# Nanobody substitutions against a DUF503 protein

The target is a DUF503 domain-containing protein from Syntrophomonadaceae.

Target sequence: MYVIYGHCELFLPYAANLKDKRMVIRSILDRLKKRINISALEIKYQDLWQRSMLGFAAVAASQTDLNLIREAVRSTLDLHLSEAEIIGLNFDIIPIISD

Starting nanobody, numbered sequentially: QVQLVESGGGLVQAGGSLRLSCAASGYISDDTYMGWFRQAPGKEREGVAAMRWGGSKGLYADSVKGRFTISRDKGKNTVYLQMDSLKPEDTATYYCAAIERLPDGDPIHHWGQGTQVTVSS

Backbone model:
């Protein structure tokens, strides 16, 4: 059993106000939470309209679950590539129960 | 220091098309974003589109997706906005900007003087 966690930095160079950013960020977070059981939120740059950092964490029972979570995060972000540029996407994994 | 001059604005009927140009004088790094913003009288500035100078992919506000296309020509040091299926609500002064992302905090903007676009019904 594992914890998978990470963060994603996004840049929205056309955004001119917080509403522009928040519409995109809310769409990403809502879609991700519909697809998988994950904790996810904006963790940095909440007051800046052209950049955001999203943080996320989930529990995985297997390598298959780890792969499904990574793919869901990546594919959800890819659905918004016409609105936000991915500056960085990082995952890390912690074993919880040794077997 | 980069200077930006917009052109190509004008009067057009709804459903029509215009192509805006933004000619840059001076160096633009590959990590600079070139963007289009607009402002109608009595309204807040609105973002329209942007792209990284070193890239080929446009990023768009939801209100213009599928109608507007941003592109650039490195040889002419110019960024473009192709505007199709124009609506009266697209009426605004359109501004070009060079946008430099910093390691933290707000990006730096260098603005052009703007070009007027008027869409009549």

All structures and binding changes here are computed predictions, not measurements.

## K57S+R101F+D104S

The binder's K57 (CDR2) touches target L81. In CDR3, R101 salt-bridges target E9 and contacts F11 and I87, while D104 hydrogen-bonds to target Y45. Is K57S+R101F+D104S a gain, loss or wash?

Result: A large predicted loss, with no reliable pose. Removing charged partners may contribute. The starting design remains the parent.

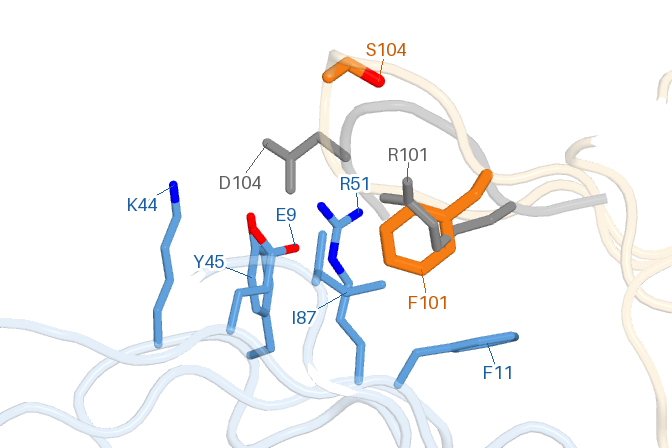
R101F and D104S near target E9, F11 and Y45, with old side chains gray, new ones orange and target residues blue. Dashes in these pictures mark polar contacts in a single prediction; the description keeps to bonds found in a majority of the models.

## D104F+G105H+H109F

CDR3's D104, G105 backbone and H109 hydrogen-bond to target Y45, R51 and Q50, respectively. Does D104F+G105H+H109F destabilize the complex?

Result: Yes, predicted stability falls sharply, and the parent stays. Placement is uncertain, but phenylalanine cannot replace side-chain hydrogen bonds.

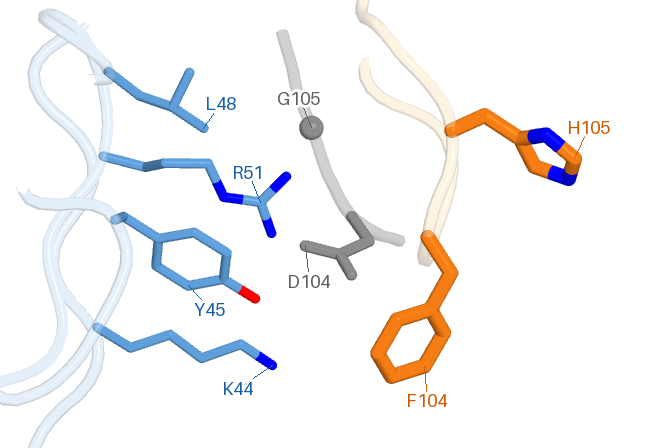
D104F and G105H overlaid on the parent's pose, near target Y45 and R51.

## Y33K+K57R+R101Q

CDR1's Y33 rests against target F11 and P13 and hydrogen-bonds to E85. Binder K57 meets L81, and R101 pairs with E9. What follows Y33K+K57R+R101Q?

Result: Predicted binding drops steeply, leaving the parent unchanged. No dependable pose emerges; losing the aromatic ring may matter.

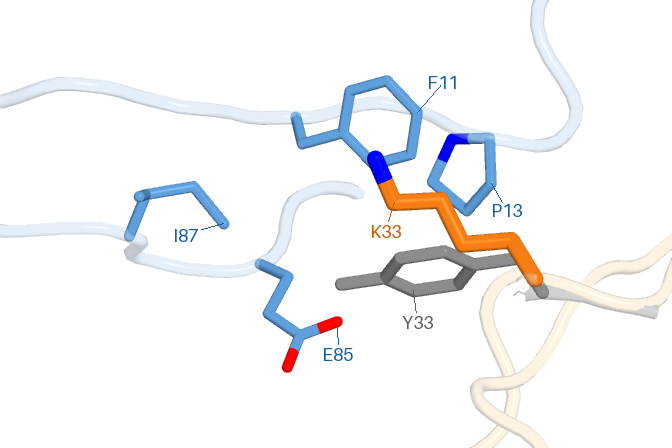
Y33K overlaid on the parent's pose, near target F11, P13 and E85.

## K57R+L59F+D104E

CDR2's L59 lies across target P13, Y14 and S82–E85. Binder K57 touches L81, and D104 bonds to Y45. Gain, loss or wash for K57R+L59F+D104E?

Result: A predicted gain, making this the parent. R57 keeps target L81, F59 trades Y14 for L81, and E104 adds a salt bridge to K44. Longer reach plausibly helps, though no substitution is isolated.

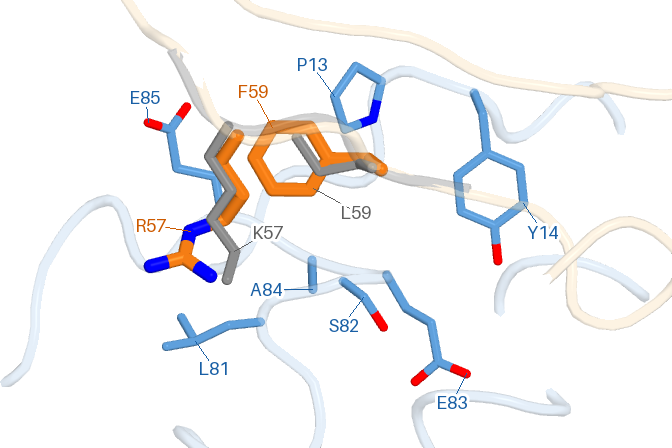
L59F and K57R beside target P13, Y14 and L81–E85.

## P103Y+E104M+G105Y

The backbones of binder P103 and G105 hydrogen-bond to target R51, while E104 holds K44 and Y45. Is association less stable with P103Y+E104M+G105Y?

Result: Yes, much less in the prediction, so the parent stands. Those bonds vanish, and the replacements only graze the target. Methionine lacks the charge, and the tyrosines may distort the loop.

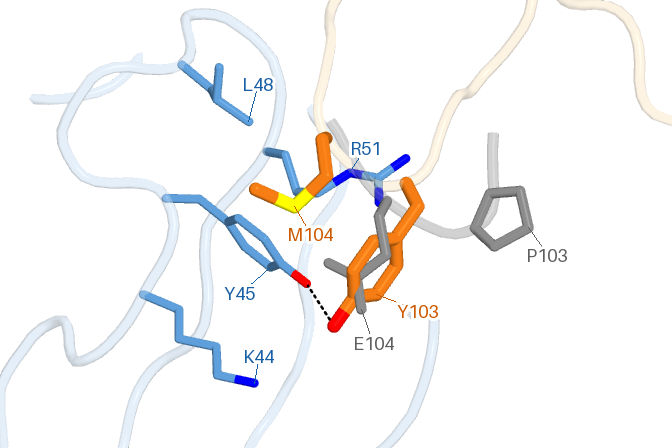
E104M and P103Y near target K44, Y45 and R51.

## A50L+F59L+R101Y

CDR2's A50 sits against target P13 and Y14, F59 covers P13 and L81–E85, and CDR3's R101 contacts F11 and I87. How does A50L+F59L+R101Y affect binding?

Result: Predicted binding decreases greatly; the parent is kept. L50 and L59 hydrogen-bond to target Y14, and Y101 to E9, but L59 loses most of the L81–E85 stretch. Extra bulk at 50 may shift the binder.

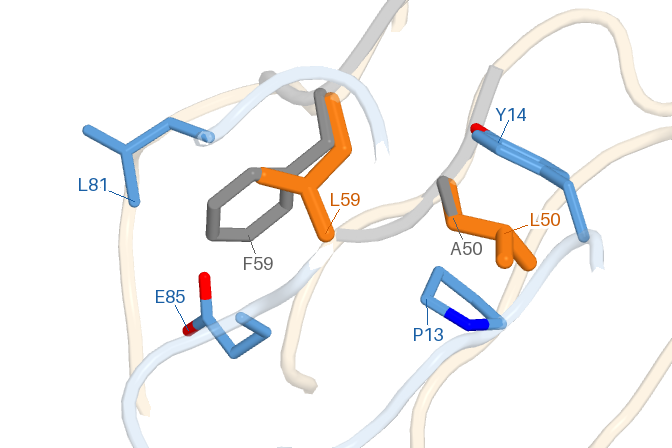
F59L and A50L near target P13, Y14 and E85, with the old binder overlaid on the new pose.

## L102M

CDR3's L102 hydrogen-bonds to target R51 through its backbone. Is L102M a gain, loss or wash?

Result: A predicted wash, not carried forward. M102 keeps the bond, which probably depends little on this side-chain swap.

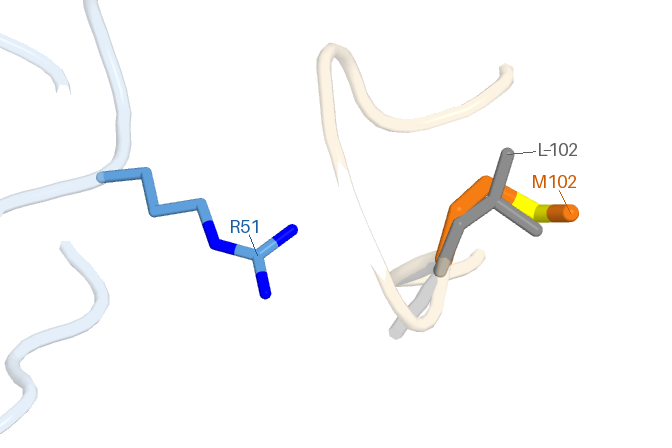
L102M beside target R51.

## D106Q

CDR3's D106 only brushes target L48. Does D106Q weaken association?

Result: No, predicted stability rises, and this becomes the parent. Q106 lies against target W49. A longer, uncharged side chain likely suits this hydrophobic patch better than aspartate.

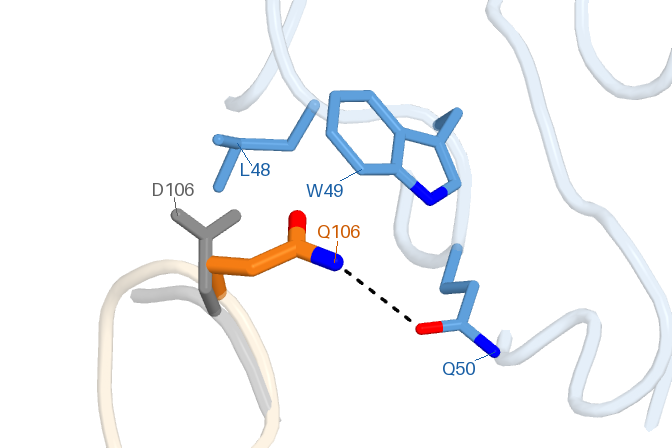
D106Q near target L48, W49 and Q50.

## Y33Q+A50Y+I99T

Binder Y33 contacts target F11, P13 and E85, A50 meets P13 and Y14, and CDR3's I99 skims F11, P13 and Q50. What happens with Y33Q+A50Y+I99T?

Result: Predicted binding falls heavily, and the parent remains. The pose is unresolved, though tyrosine may crowd alanine's space.

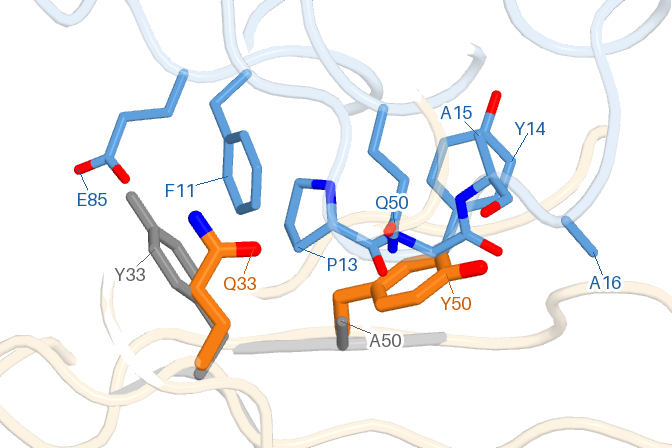
Y33Q and A50Y overlaid on the parent's pose, near target P13, Y14 and E85.

## L102G+E104S+Q106D

Binder L102 bonds to target R51, E104 to K44, Y45 and R51, and Q106 touches W49. Gain, loss or wash for L102G+E104S+Q106D?

Result: A major predicted loss, so nothing is kept. There is no trustworthy pose, but the step removes E104's charge and reverses the favorable D106Q.

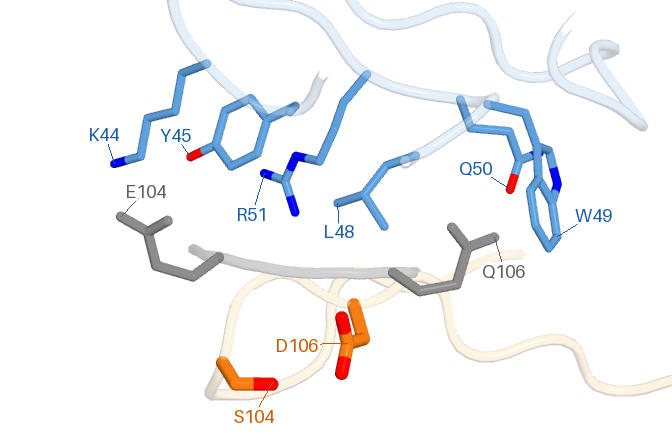
E104S and Q106D overlaid on the parent's pose, near target K44, Y45 and W49.

## Y33F+F59G+L102S

Binder Y33 hydrogen-bonds to target E85, F59 spans P13 and L81–E85, and L102 bonds to R51. Does Y33F+F59G+L102S loosen the complex?

Result: Yes, markedly in the prediction, with no convincing pose. Deleting Y33's hydroxyl and F59's whole side chain could both cost. The parent holds.

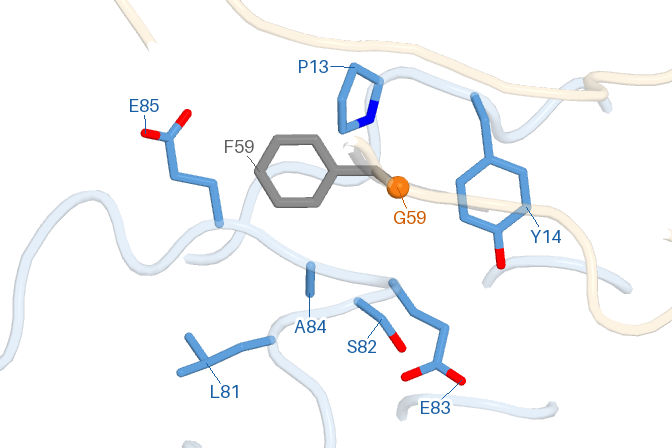
F59G overlaid on the parent's pose, near target P13 and L81–E85.

## L102V+P103G+Q106H

Binder L102 and P103 make backbone bonds to target R51, and Q106 rests on W49. Suppose L102V+P103G+Q106H goes in: what happens to binding?

Result: Predicted binding increases, giving a new parent. G103 keeps its R51 bond, although V102 and E104 lose theirs. H106 contacts both target L48 and W49, so its ring may help, but the credit cannot be separated.

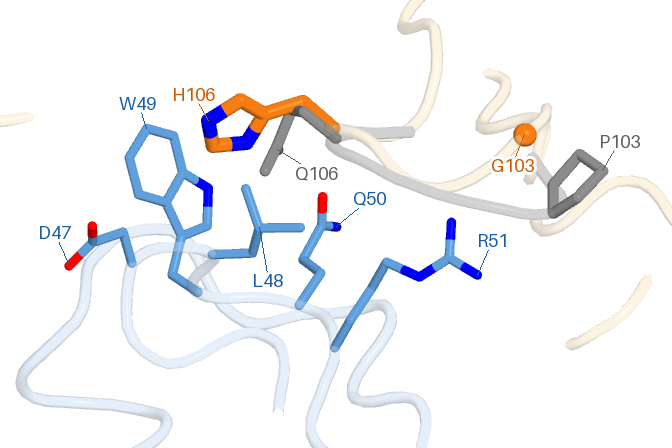
Q106H and P103G near target L48, W49 and R51.

## F59L+E104S+H106D

Binder F59 covers target P13 and L81–E85, E104 holds K44 and Y45, and H106 contacts L48 and W49. Is F59L+E104S+H106D a gain, loss or wash?

Result: A large predicted loss; the parent stays. L59 exchanges target L81 for Y14, S104 loses its polar bonds, and D106 leaves W49. Binder R57 replaces R52 in pairing with E85, apparently without compensating.

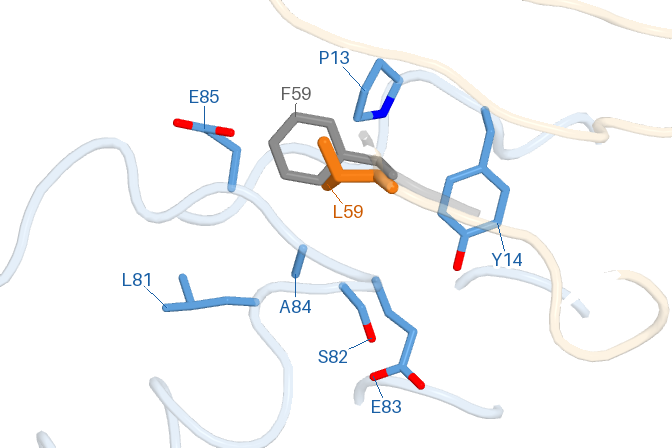
F59L near target P13, Y14 and L81–E85.

## G103A

The backbone of binder G103 bonds to target R51. Does G103A make association less stable?

Result: No, predicted stability is about the same, and G103 is retained. A103 keeps the bond and V102 regains its own, suggesting glycine's flexibility is not essential here.

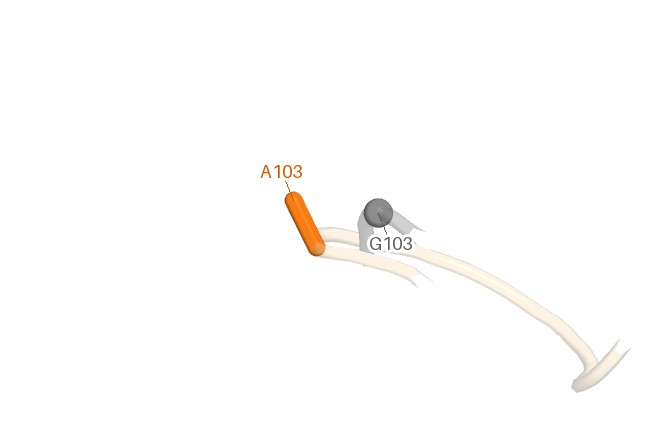
G103A, with no target residue close enough to be drawn.

## R57K+F59L+E104S

Binder R57 and F59 both touch target L81, and E104 bonds to K44 and Y45. Where does R57K+F59L+E104S take binding?

Result: Predicted binding decreases, and the parent is unchanged. K57 keeps target L81, L59 loses it, and S104 merely touches Y45. The drop is milder than with F59L+E104S+H106D, consistent with H106 being useful.

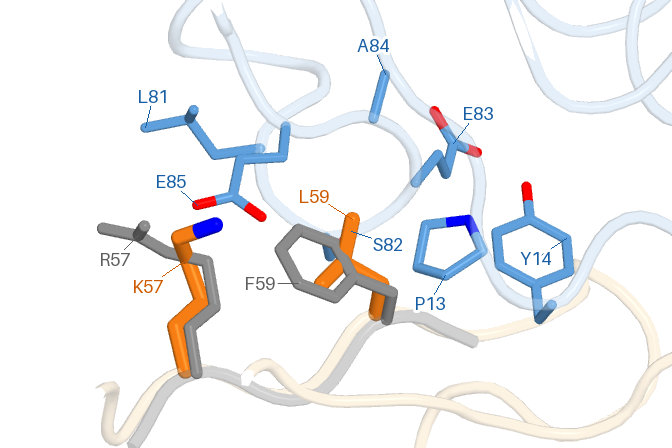
F59L and R57K near target Y14 and L81–E85.

## P107H

CDR3's P107 nestles against target F11 and Q50. Gain, loss or wash for P107H?

Result: A severe predicted loss, so P107 stays. H107 keeps only F11, while binder R101 loses F11 and F59 loses L81. New backbone bonds from binder R45 and G47 to target N17 and D20 suggest a shifted fit. Proline's compact, rigid ring probably positions the loop.

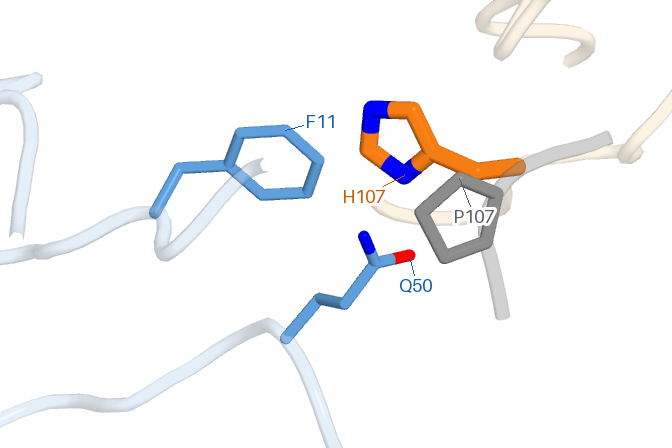
P107H beside target F11 and Q50.

## R52N

CDR2's R52 salt-bridges target E85. Does R52N destabilize association?

Result: Yes, strongly in the prediction, and the parent stands. N52 hardly reaches E85, binder F59 loses L81 and S82, and H106 loses W49. The long, charged arginine likely anchors neighboring contacts too.

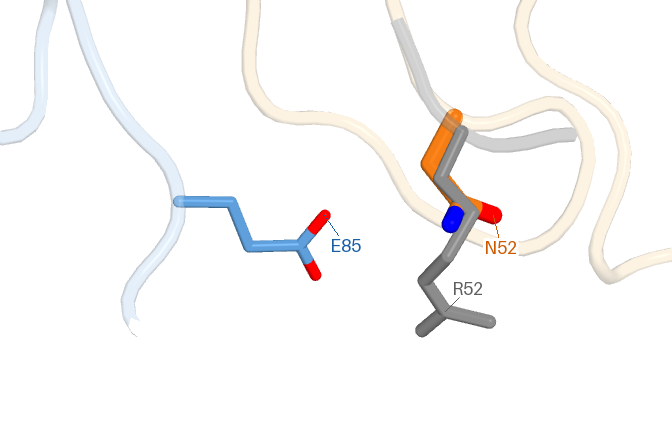
R52N beside target E85.

## What the target wants

The best design carries K57R+L59F+L102V+P103G+D104E+D106H. Its modelled interface is confident, and it is predicted to bind far better than the start.

Final sequence: QVQLVESGGGLVQAGGSLRLSCAASGYISDDTYMGWFRQAPGKEREGVAAMRWGGSRGFYADSVKGRFTISRDKGKNTVYLQMDSLKPEDTATYYCAAIERVGEGHPIHHWGQGTQVTVSS

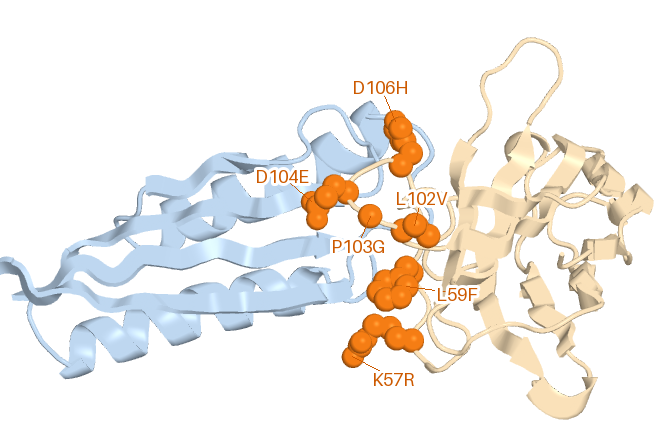
The final complex, target pale blue and binder pale orange, with changed side chains as orange spheres.

Single substitutions give the clearest guidance. The predictions favor arginine at binder 52 for target E85, proline at 107 against F11 and Q50, and glutamine over aspartate at 106, beside L48 and W49. Histidine also serves at 106. Positions 102 and 103, whose backbones face target R51, tolerate modest swaps.

Combined substitutions point less firmly to an aromatic ring at binder 59 over target P13 and L81–E85, and glutamate at 104 for K44 and Y45. They also support keeping Y33 against target F11, P13 and E85, R101 near E9, and small residues at 50 and 105.

The predictions argue against an acid at 106, bulk at 50 or across 103–105, histidine at 107, and removing the charges that meet target E85 and K44.